The binder covers a largely helical surface of a TetR family transcriptional regulator from Anaeromyxobacter, where nonpolar side chains lie among scattered arginines and acidic residues. It is a 64-residue minibinder that lays two helices against this surface.

Target sequence: MRVKPARDERQEKADEPALRRRILEAAFTAFAELGYSRTSTREIATRAHVSKRDLYAHVGNKLQLLIECIRDRSARFPVAAELPDSTDREMLQAALTRFGQRFLTEVTDPDVVEVFRLAIAEANSAPEVARALEEFGREKARSALRGALTNARERAIVAGEPAAMTREFLALLWGDLAMNLLLRTVKTPNEREIAARSADAARALLALHPAPKRRRSRN

Starting binder sequence: MDEEKKLEVLRARIRYFMYLQEELMAFINNGAKDGDKDSFEEALKKFDQDMKKSFEKFLKKVLR

The predicted pose of the binder on its target:
């Protein structure tokens, strides 16, 4: 009958970063498995081994929780670290290839694909999901690419409009892969397939945007 | 294939993929009508079929 409540105090005073991370992991998988409408905060609290009070104290309501899941997952992608300033075309090609590998690895994750499917299925009832995917996912990636390509243009590594080159690179990376993943007509690509696709996309972008020819003043 | 023709084909492919990406994002934002799983799957398949037809028309215009 008398049981030490050692875990209850610890949960109420747990390290907030670790507790929050546990809640977000449980929520993300629940949303991916059950969908937004069918996932309750009670189900999430059960999966995370926390009280409903603790859940609300950390993240708020269900919609805010999903938005926080998307933001937290996006934060794990270190976009700036993958796109250092490049000094030549070979360095830029390598940087774009590495970015593509990290980007595709993250966005082709089966749970992430299910969140995209969820955004489509719940567009009328929860349009905020698509907005969060745009703000914390797609725009973050576009902003990082645009910055790196702006720097590359300033260094005369490529010619062209950085925003346009960004759209072209993302289009080359995705091809029809996003559609096929959403339709479940292909499996999650393995590391080799992602690497090949990323290298091909980088090579193709640079072929379209050769370095500007400098006017030589001596013969 | 000469280099200029290779670049022309590459540009056509990129325009299609950019168009596909834009339309997919619009579909994500506008979604299925009622969230029914069967309705969602059918809407997604129809979107994919429509995009493939658009690509075929696009290629005919670019290459001919």
């Amino acid at each position: 009958m008398r049981v030490k409540p050692a875990r209850d105090e610890r949960q109420e005073k747990a390290d907030e970063p670790a507790l929050r991370r546990r809640i977000l992991e449980a929520a993300f998988t629940a949303f991916a498995e059950l969908g937004y409408s069918r996932t309750s905060t009670r189900e999430i609290a059960t999966r995370a081994h926390v009280s409903k009070r603790d859940l609300y104290a950390h993240v708020g309501n269900k919609l805010q929780l999903l938005i926080e899941c998307i933001r937290d997952r996006s934060a794990r992608f270190p976009v700036a670290a993958e796109l250092p300033d490049s000094t030549d075309r070979e360095m830029l090609q390598a940087a774009l290839t590495r970015f593509g590998q990290r980007f595709l690895t993250e966005v082709t994750d089966p749970d992430v694909v299910e969140v995209f499917r969820l955004a489509i299925a719940e567009a009328n009832s929860a349009p905020e999901v698509a907005r969060a995917l745009e703000e914390f996912g797609r725009e973050k990636a576009r902003s990082a690419l645009r910055g790196a390509l702006t720097n590359a243009r300033e260094r005369a590594i490529v010619a062209g409009e950085p925003a346009a080159m960004t759209r072209e690179f993302l289009a080359l990376l995705w091809g029809d892969l996003a559609m096929n993943l959403l339709l479940r007509t292909v499996k999650t690509p393995n590391e080799r397939e992602i690497a090949a696709r990323s290298a091909d996309a980088a090579r193709a972008l640079l072929a379209l945007h050769p370095a500007p020819k400098r006017r030589r003043s001596r013969n | 294939m000469d280099e200029e023709k290779k670049l022309e084909v590459l540009r056509a492919r990129i325009r299609y993929f950019m168009y596909l990406q834009e339309e997919l994002m619009a579909f994500i934002n506008n979604g299925a009508k009622d969230g029914d799983k069967d309705s969602f799957e059918e809407a997604l398949k129809k979107f994919d079929q429509d995009m493939k037809k658009s690509f075929e028309k696009f290629l005919k215009k670019v290459l001919r």

Every structure here, and every gain, loss or tie, is a computational estimate rather than a measurement. Each design is built on the current lead, the best binder so far, and compared with it. Residues numbered above 100 belong to the target, and the rest to the binder.

## Design 1: R11Y and M18W

Both changes are in the first helix, where R11 grazes the target's L208 and M18 lies against R167, E168 and A171. Predicted affinity falls sharply relative to the starting binder, which remains the lead. No reliable pose emerges. The large rings may be hard to accommodate, but neither can be blamed individually.

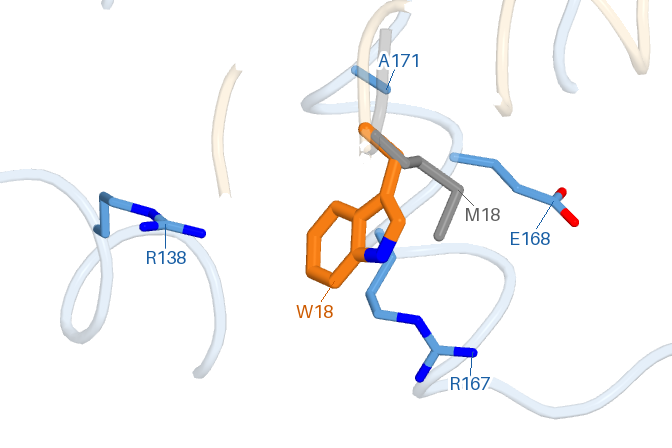
M18W is shown with target residues R138, R167, E168 and A171, with the old side chain in gray, the new one in orange and the target's residues in blue. In every panel, a dashed line is a polar contact in that particular model; the text follows the consensus of the predictions, so the two can differ.

## Design 2: F40Q

F40, in the second helix, rests on the target's R117, I120 and A121. In the prediction, F40Q amounts to a neutral change, and it is not kept. Glutamine still reaches I120 and A121, which suggests that an aromatic ring is dispensable here.

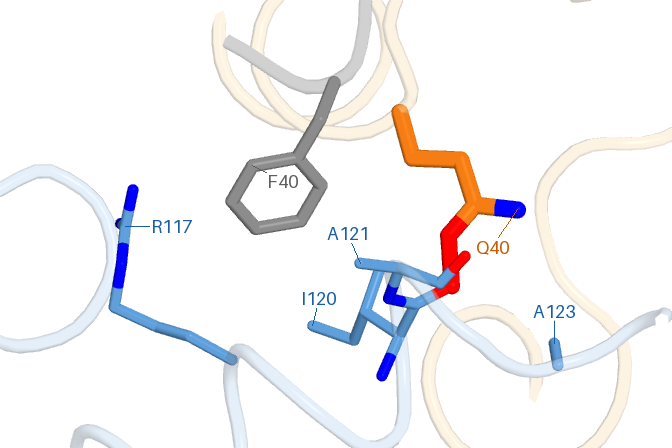
F40Q is shown beside target residues R117, I120, A121 and A123.

## Design 3: R11P, E41D, L44R and K45M

R11 lies at the edge of the interface. In the second helix, E41 forms a salt bridge with the target's R117, L44 sits against M179, L182 and L183, and K45 leans on L183. The variant's modelled interaction loses a great deal of strength, so the lead stands. Its placement on the target is uncertain. Proline can disrupt a helix, and arginine would bring charge into a nonpolar patch; either could contribute.

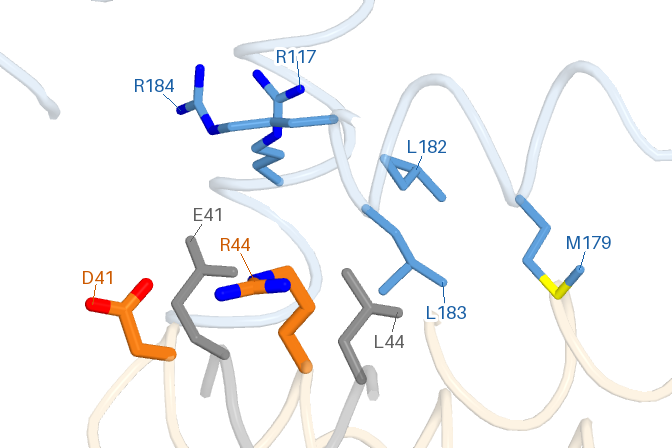
L44R and E41D are shown with target residues R117, M179, L182, L183 and R184.

## Design 4: M25Y

M25, in the first helix, lies along the target's R138. With M25Y, the binder is expected to grip the target about as well as before, and the lead is unchanged. Tyrosine also rests on R138, apparently an even trade.

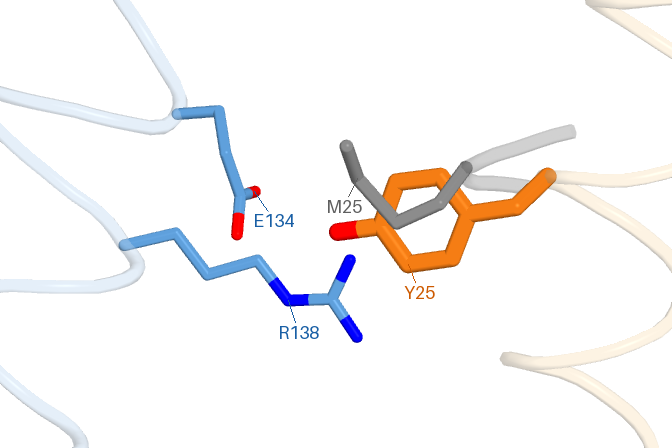
M25Y is shown near target residues E134 and R138.

## Design 5: I14V

I14 fits among the target's E168, L172 and L208. Were the binder to take on I14V, the predicted result would be better binding, so this design becomes the current lead. Valine keeps the same partners with one carbon fewer, while the binder's M25 shifts from R138 to E134. A smaller side chain may seat more comfortably, though the contacts alone do not explain the gain.

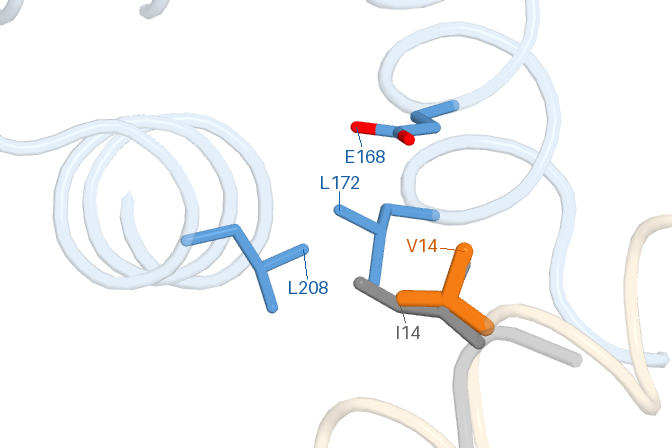
I14V is shown among target residues E168, L172 and L208.

## Design 6: L10K, L44W, D48G and K52P

L10 covers the target's A204 and L208. In the second helix, L44 and D48 both meet M179 and L183, and K52 brushes N180. In terms of computed binding, this set is a step backward, and it is dropped. K10 and G48 make only faint contact, P52 makes no lasting contact, and W44 leaves M179 for I120 and L182 while keeping L183. Thinner packing is a plausible cause, as is placing glycine and proline in a helix.

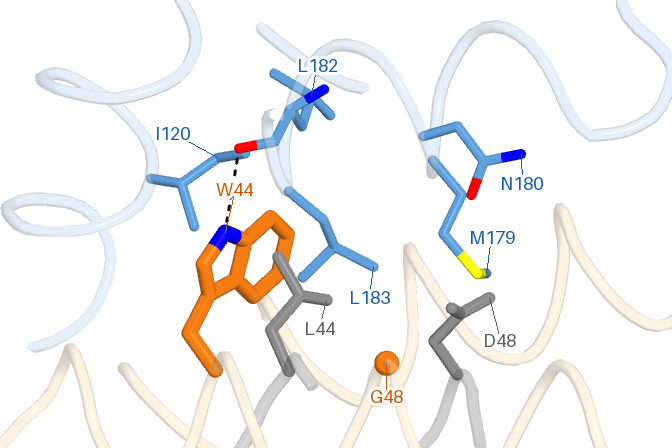
L44W and D48G are shown with target residues I120, M179, N180, L182 and L183.

## Design 7: Q21E

Q21, in the first helix, rests against the target's A171 and W174. Predicted affinity is maintained after Q21E, and the lead stays as it is. Glutamate gives up that packing for a salt bridge with R138, and the exchange seems to balance out.

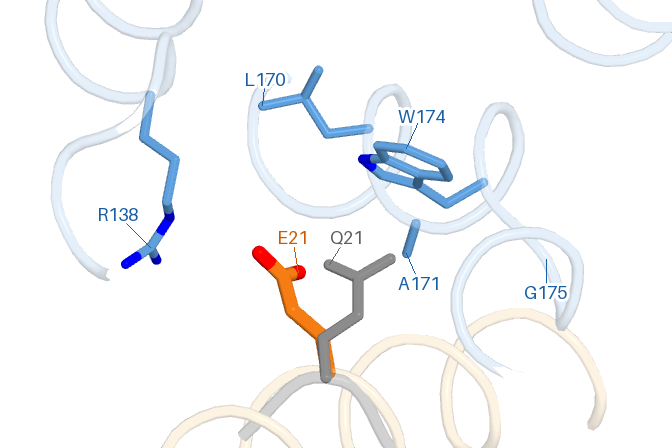
Q21E is shown with target residues R138, L170, A171, W174 and G175.

## Design 8: L10G, V14T, F40Q and K57E

L10 lies on the target's A204 and L208, V14 on E168, L172 and L208, and F40 on I120. K57 has no stable partner on the target. The computed verdict is a setback, so these changes are set aside. G10 hardly reaches L208, T14 keeps valine's partners, Q40 moves to R117 and A121, and E57 stays clear. The binder's L44 also loses M179 and L183. Since F40Q alone was neutral earlier, removing the leucine at position 10 is a reasonable but unproven suspect.

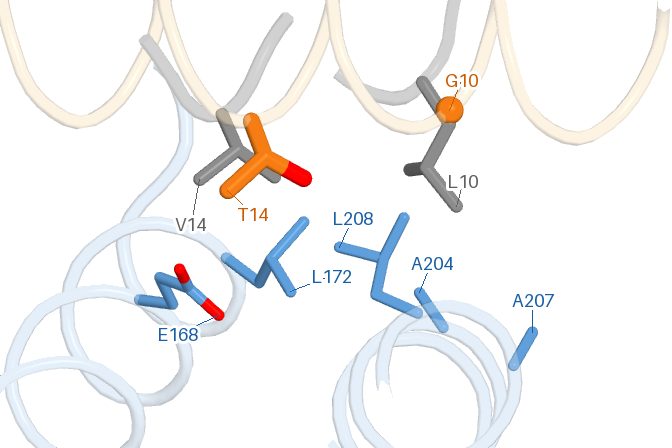
V14T and L10G are shown with target residues E168, L172, A204, A207 and L208.

## Design 9: R11H and E41I

R11 skims the target's L208, while E41 pairs with R117. The variant's predicted interaction is weaker than that of the current lead, which is retained. Histidine settles against L208, but isoleucine cannot form the salt bridge and only grazes L183. The lost charge pair may outweigh the added packing.

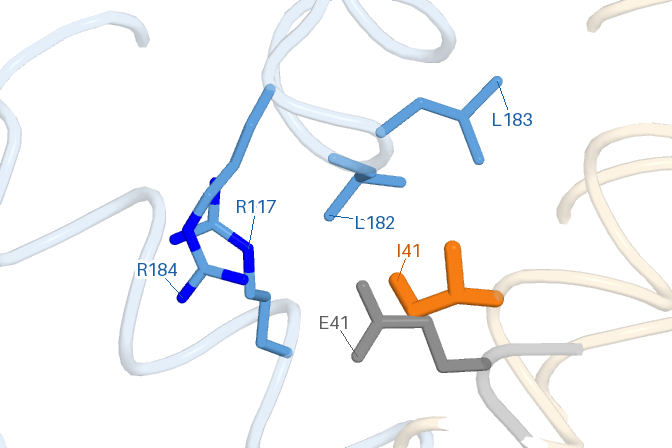
E41I is shown near target residues R117, L182, L183 and R184.

## Design 10: R11K, V14T, L24I and N29D

These changes run along the first helix. R11 lightly touches the target's L208, V14 sits among E168, L172 and L208, L24 meets M179 and L182, and N29 brushes A130 and E134. With this set, the binder is predicted to grip the target better, and it becomes the current lead.

K11 and T14 keep their predecessors' contacts, I24 lies on A178 and M179, and D29 stays peripheral, near A123 and A130. Elsewhere, the binder's M25 returns to R138, F27 meets I120 and I28 meets F116. The helix may be seated better overall, but no single change can take the credit.

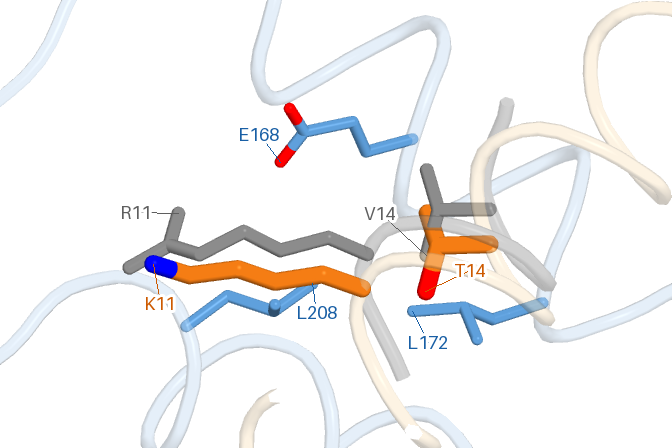
V14T and R11K are shown with target residues E168, L172 and L208.

## Design 11: I24E and E41Q

I24 lies on the target's A178 and M179, and E41 now bridges to both R117 and R184. Adopting I24E and E41Q would mean a predicted loss of binding, so the lead holds. E24 retains only M179, Q41 offers R117 a hydrogen bond in place of the salt bridges, and the binder's Q21 loses its hold on A171, W174 and G175. Adding charge at a nonpolar site and removing it beside arginines could both be costly.

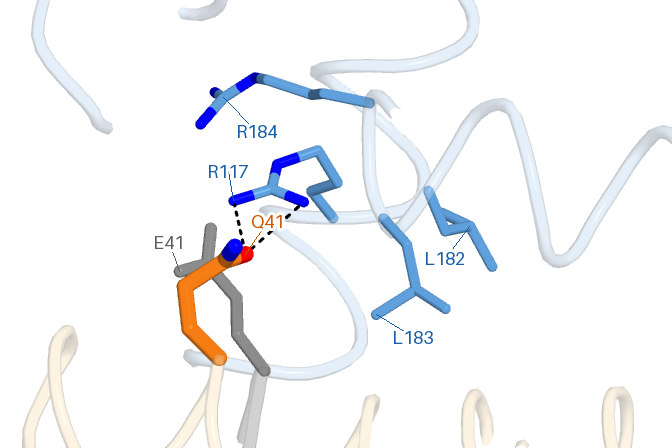
E41Q is shown with target residues R117, L182, L183 and R184.

## Design 12: L20D

L20, in the first helix, lies against the target's D176. For predicted binding, L20D is a long step backward from the current lead, and it is discarded. The variant finds no dependable pose. Aspartate probably both removes leucine's packing and sets a negative charge next to another.

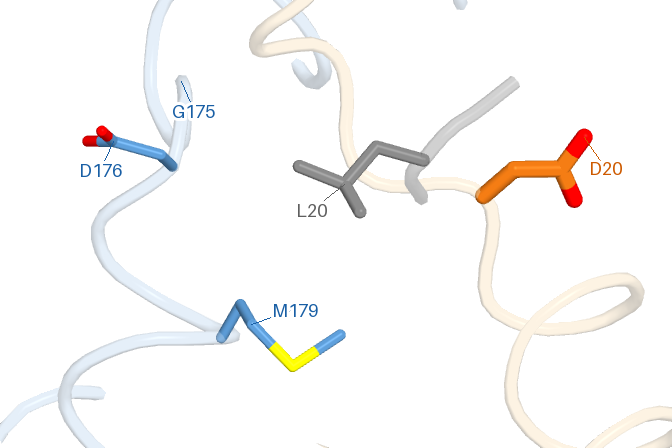
L20D is shown near target residues G175, D176 and M179, with the variant laid onto the earlier design's pose.

## Design 13: L10E and M18Y

L10 covers the target's A204 and L208, and M18 contacts R167, E168 and A171. Computed affinity drops steeply after these changes, leaving the lead in place. The model cannot position this binder with confidence. The result echoes earlier losses with a non-leucine residue at 10 or a ring at 18, although neither position has been changed alone.

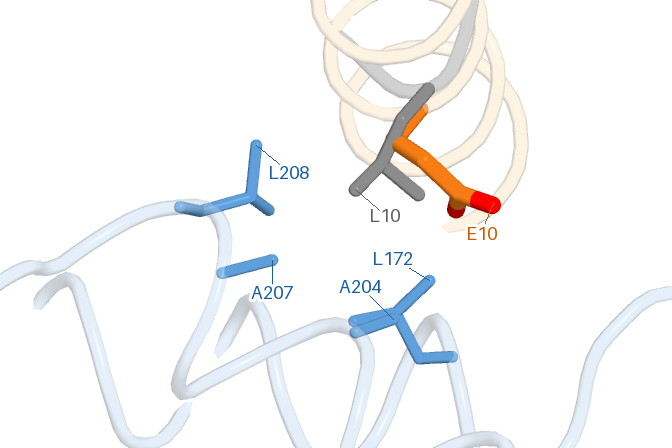
L10E is shown with target residues L172, A204, A207 and L208.

## Design 14: Q21E, F40Q, E41D and L44F

Q21 meets the target's A171 and W174 and hydrogen-bonds to the backbone of G175. F40 covers R117, I120 and A121, E41 pairs with R117 and R184, and L44 rests on M179 and L183. The prediction comes out as a setback, and nothing is carried forward.

E21 makes only glancing contacts, Q40 keeps just A121, D41 loses touch with the target, and F44 moves to R117, I120 and L182. Q21E and F40Q were each neutral in earlier leads, so suspicion falls on the shorter acid at 41 and the bulkier residue at 44.

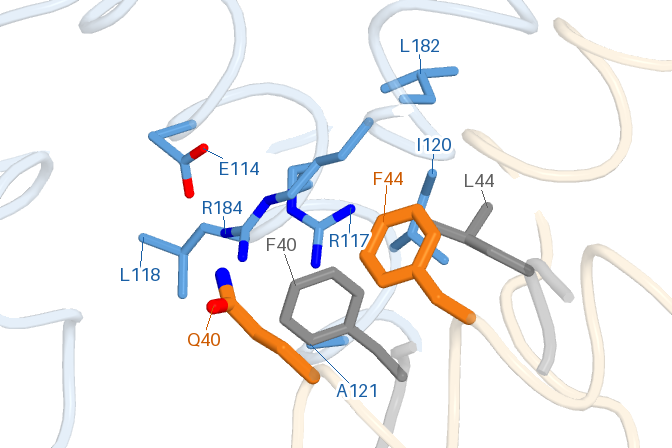
L44F and F40Q are shown with target residues including R117, I120, A121 and L182, with the old binder laid onto the new pose.

## Design 15: F17I

F17, in the first helix, lies over the target's A171 and G175. The modelled interaction of the F17I variant is far weaker than the current lead's, so phenylalanine stays. Isoleucine touches the same residues, while the binder's T14 loses L172. The contacts hardly account for so large a drop, but a flat ring may cover the small alanine and glycine better than a branched chain can.

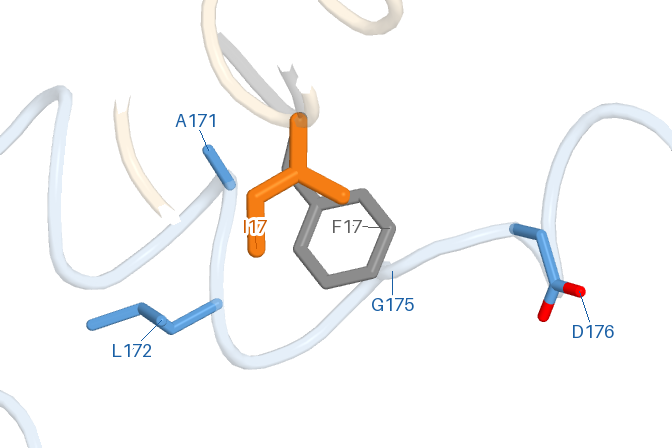
F17I is shown with target residues A171, L172, G175 and D176.

## Design 16: Q21L and M25Y

Q21 contacts the target's A171, W174 and the backbone of G175, and M25 lies along R138. With Q21L and M25Y, the binder is predicted to grip the target far better, and this design takes the lead.

L21 gives up the hydrogen bond but packs against L170, A171 and W174, Y25 rests on R138, and the binder's I24 gains L182. Leucine appears well matched to this nonpolar patch. Because M25Y was neutral in the starting binder, Q21L is the likelier driver, though it is not tested alone and the pair may cooperate.

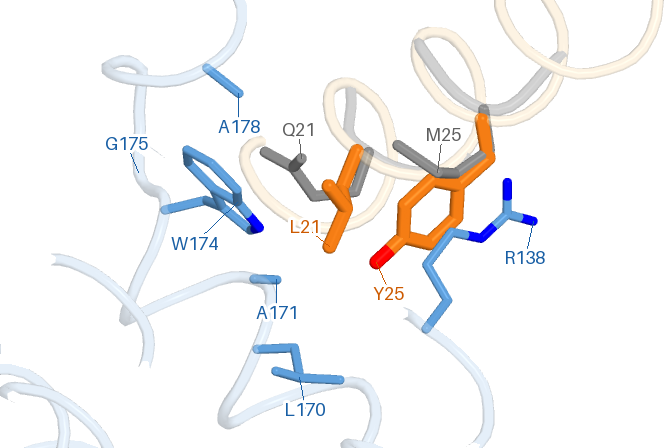
Q21L and M25Y are shown with target residues R138, L170, A171, W174, G175 and A178.

## What this target wants from a binder

Design 16 is the best overall, with a confidently modelled interface and far stronger predicted binding than the start. It carries R11K, I14T, Q21L, L24I, M25Y and N29D.

Final binder sequence: MDEEKKLEVLKARTRYFMYLLEEIYAFIDNGAKDGDKDSFEEALKKFDQDMKKSFEKFLKKVLR

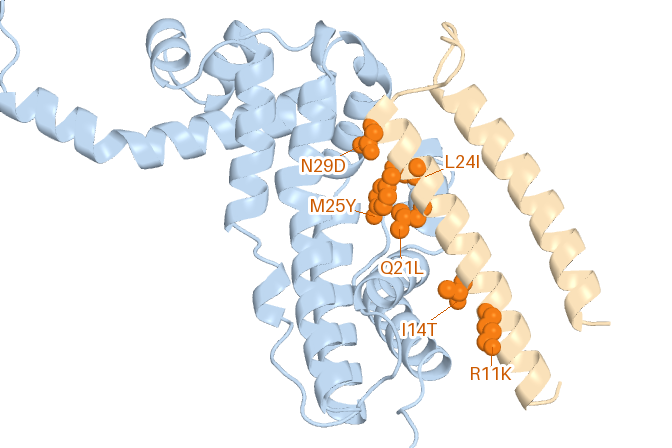
The whole final complex is shown with the target in pale blue, the binder in pale orange and the side chains that differ from the start as orange spheres.

Along the binder's first helix, the predictions favor close, mostly nonpolar packing: L10 on the target's A204 and L208, F17 over A171 and G175, M18 by R167 and E168, L20 against D176, L21 on L170 and W174, and I24 on A178, M179 and L182. Position 14 suits a small branched residue, valine or threonine. The target's R138 accepts methionine or tyrosine at 25 and, in the final model, forms a salt bridge with D29.

On the second helix, they favor glutamate at 41, long enough to pair with the target's R117, and leucine at 44 against M179, L182 and L183. Position 40 tolerates glutamine.

The clearest things to avoid, as predicted from single changes, are isoleucine in place of the ring at 17 and aspartate at 20. Combined changes also argue, less firmly, against charge or glycine at 10, large rings at 18, an acid at 24, bulk or charge at 44, loss of glutamate at 41, and proline within either helix.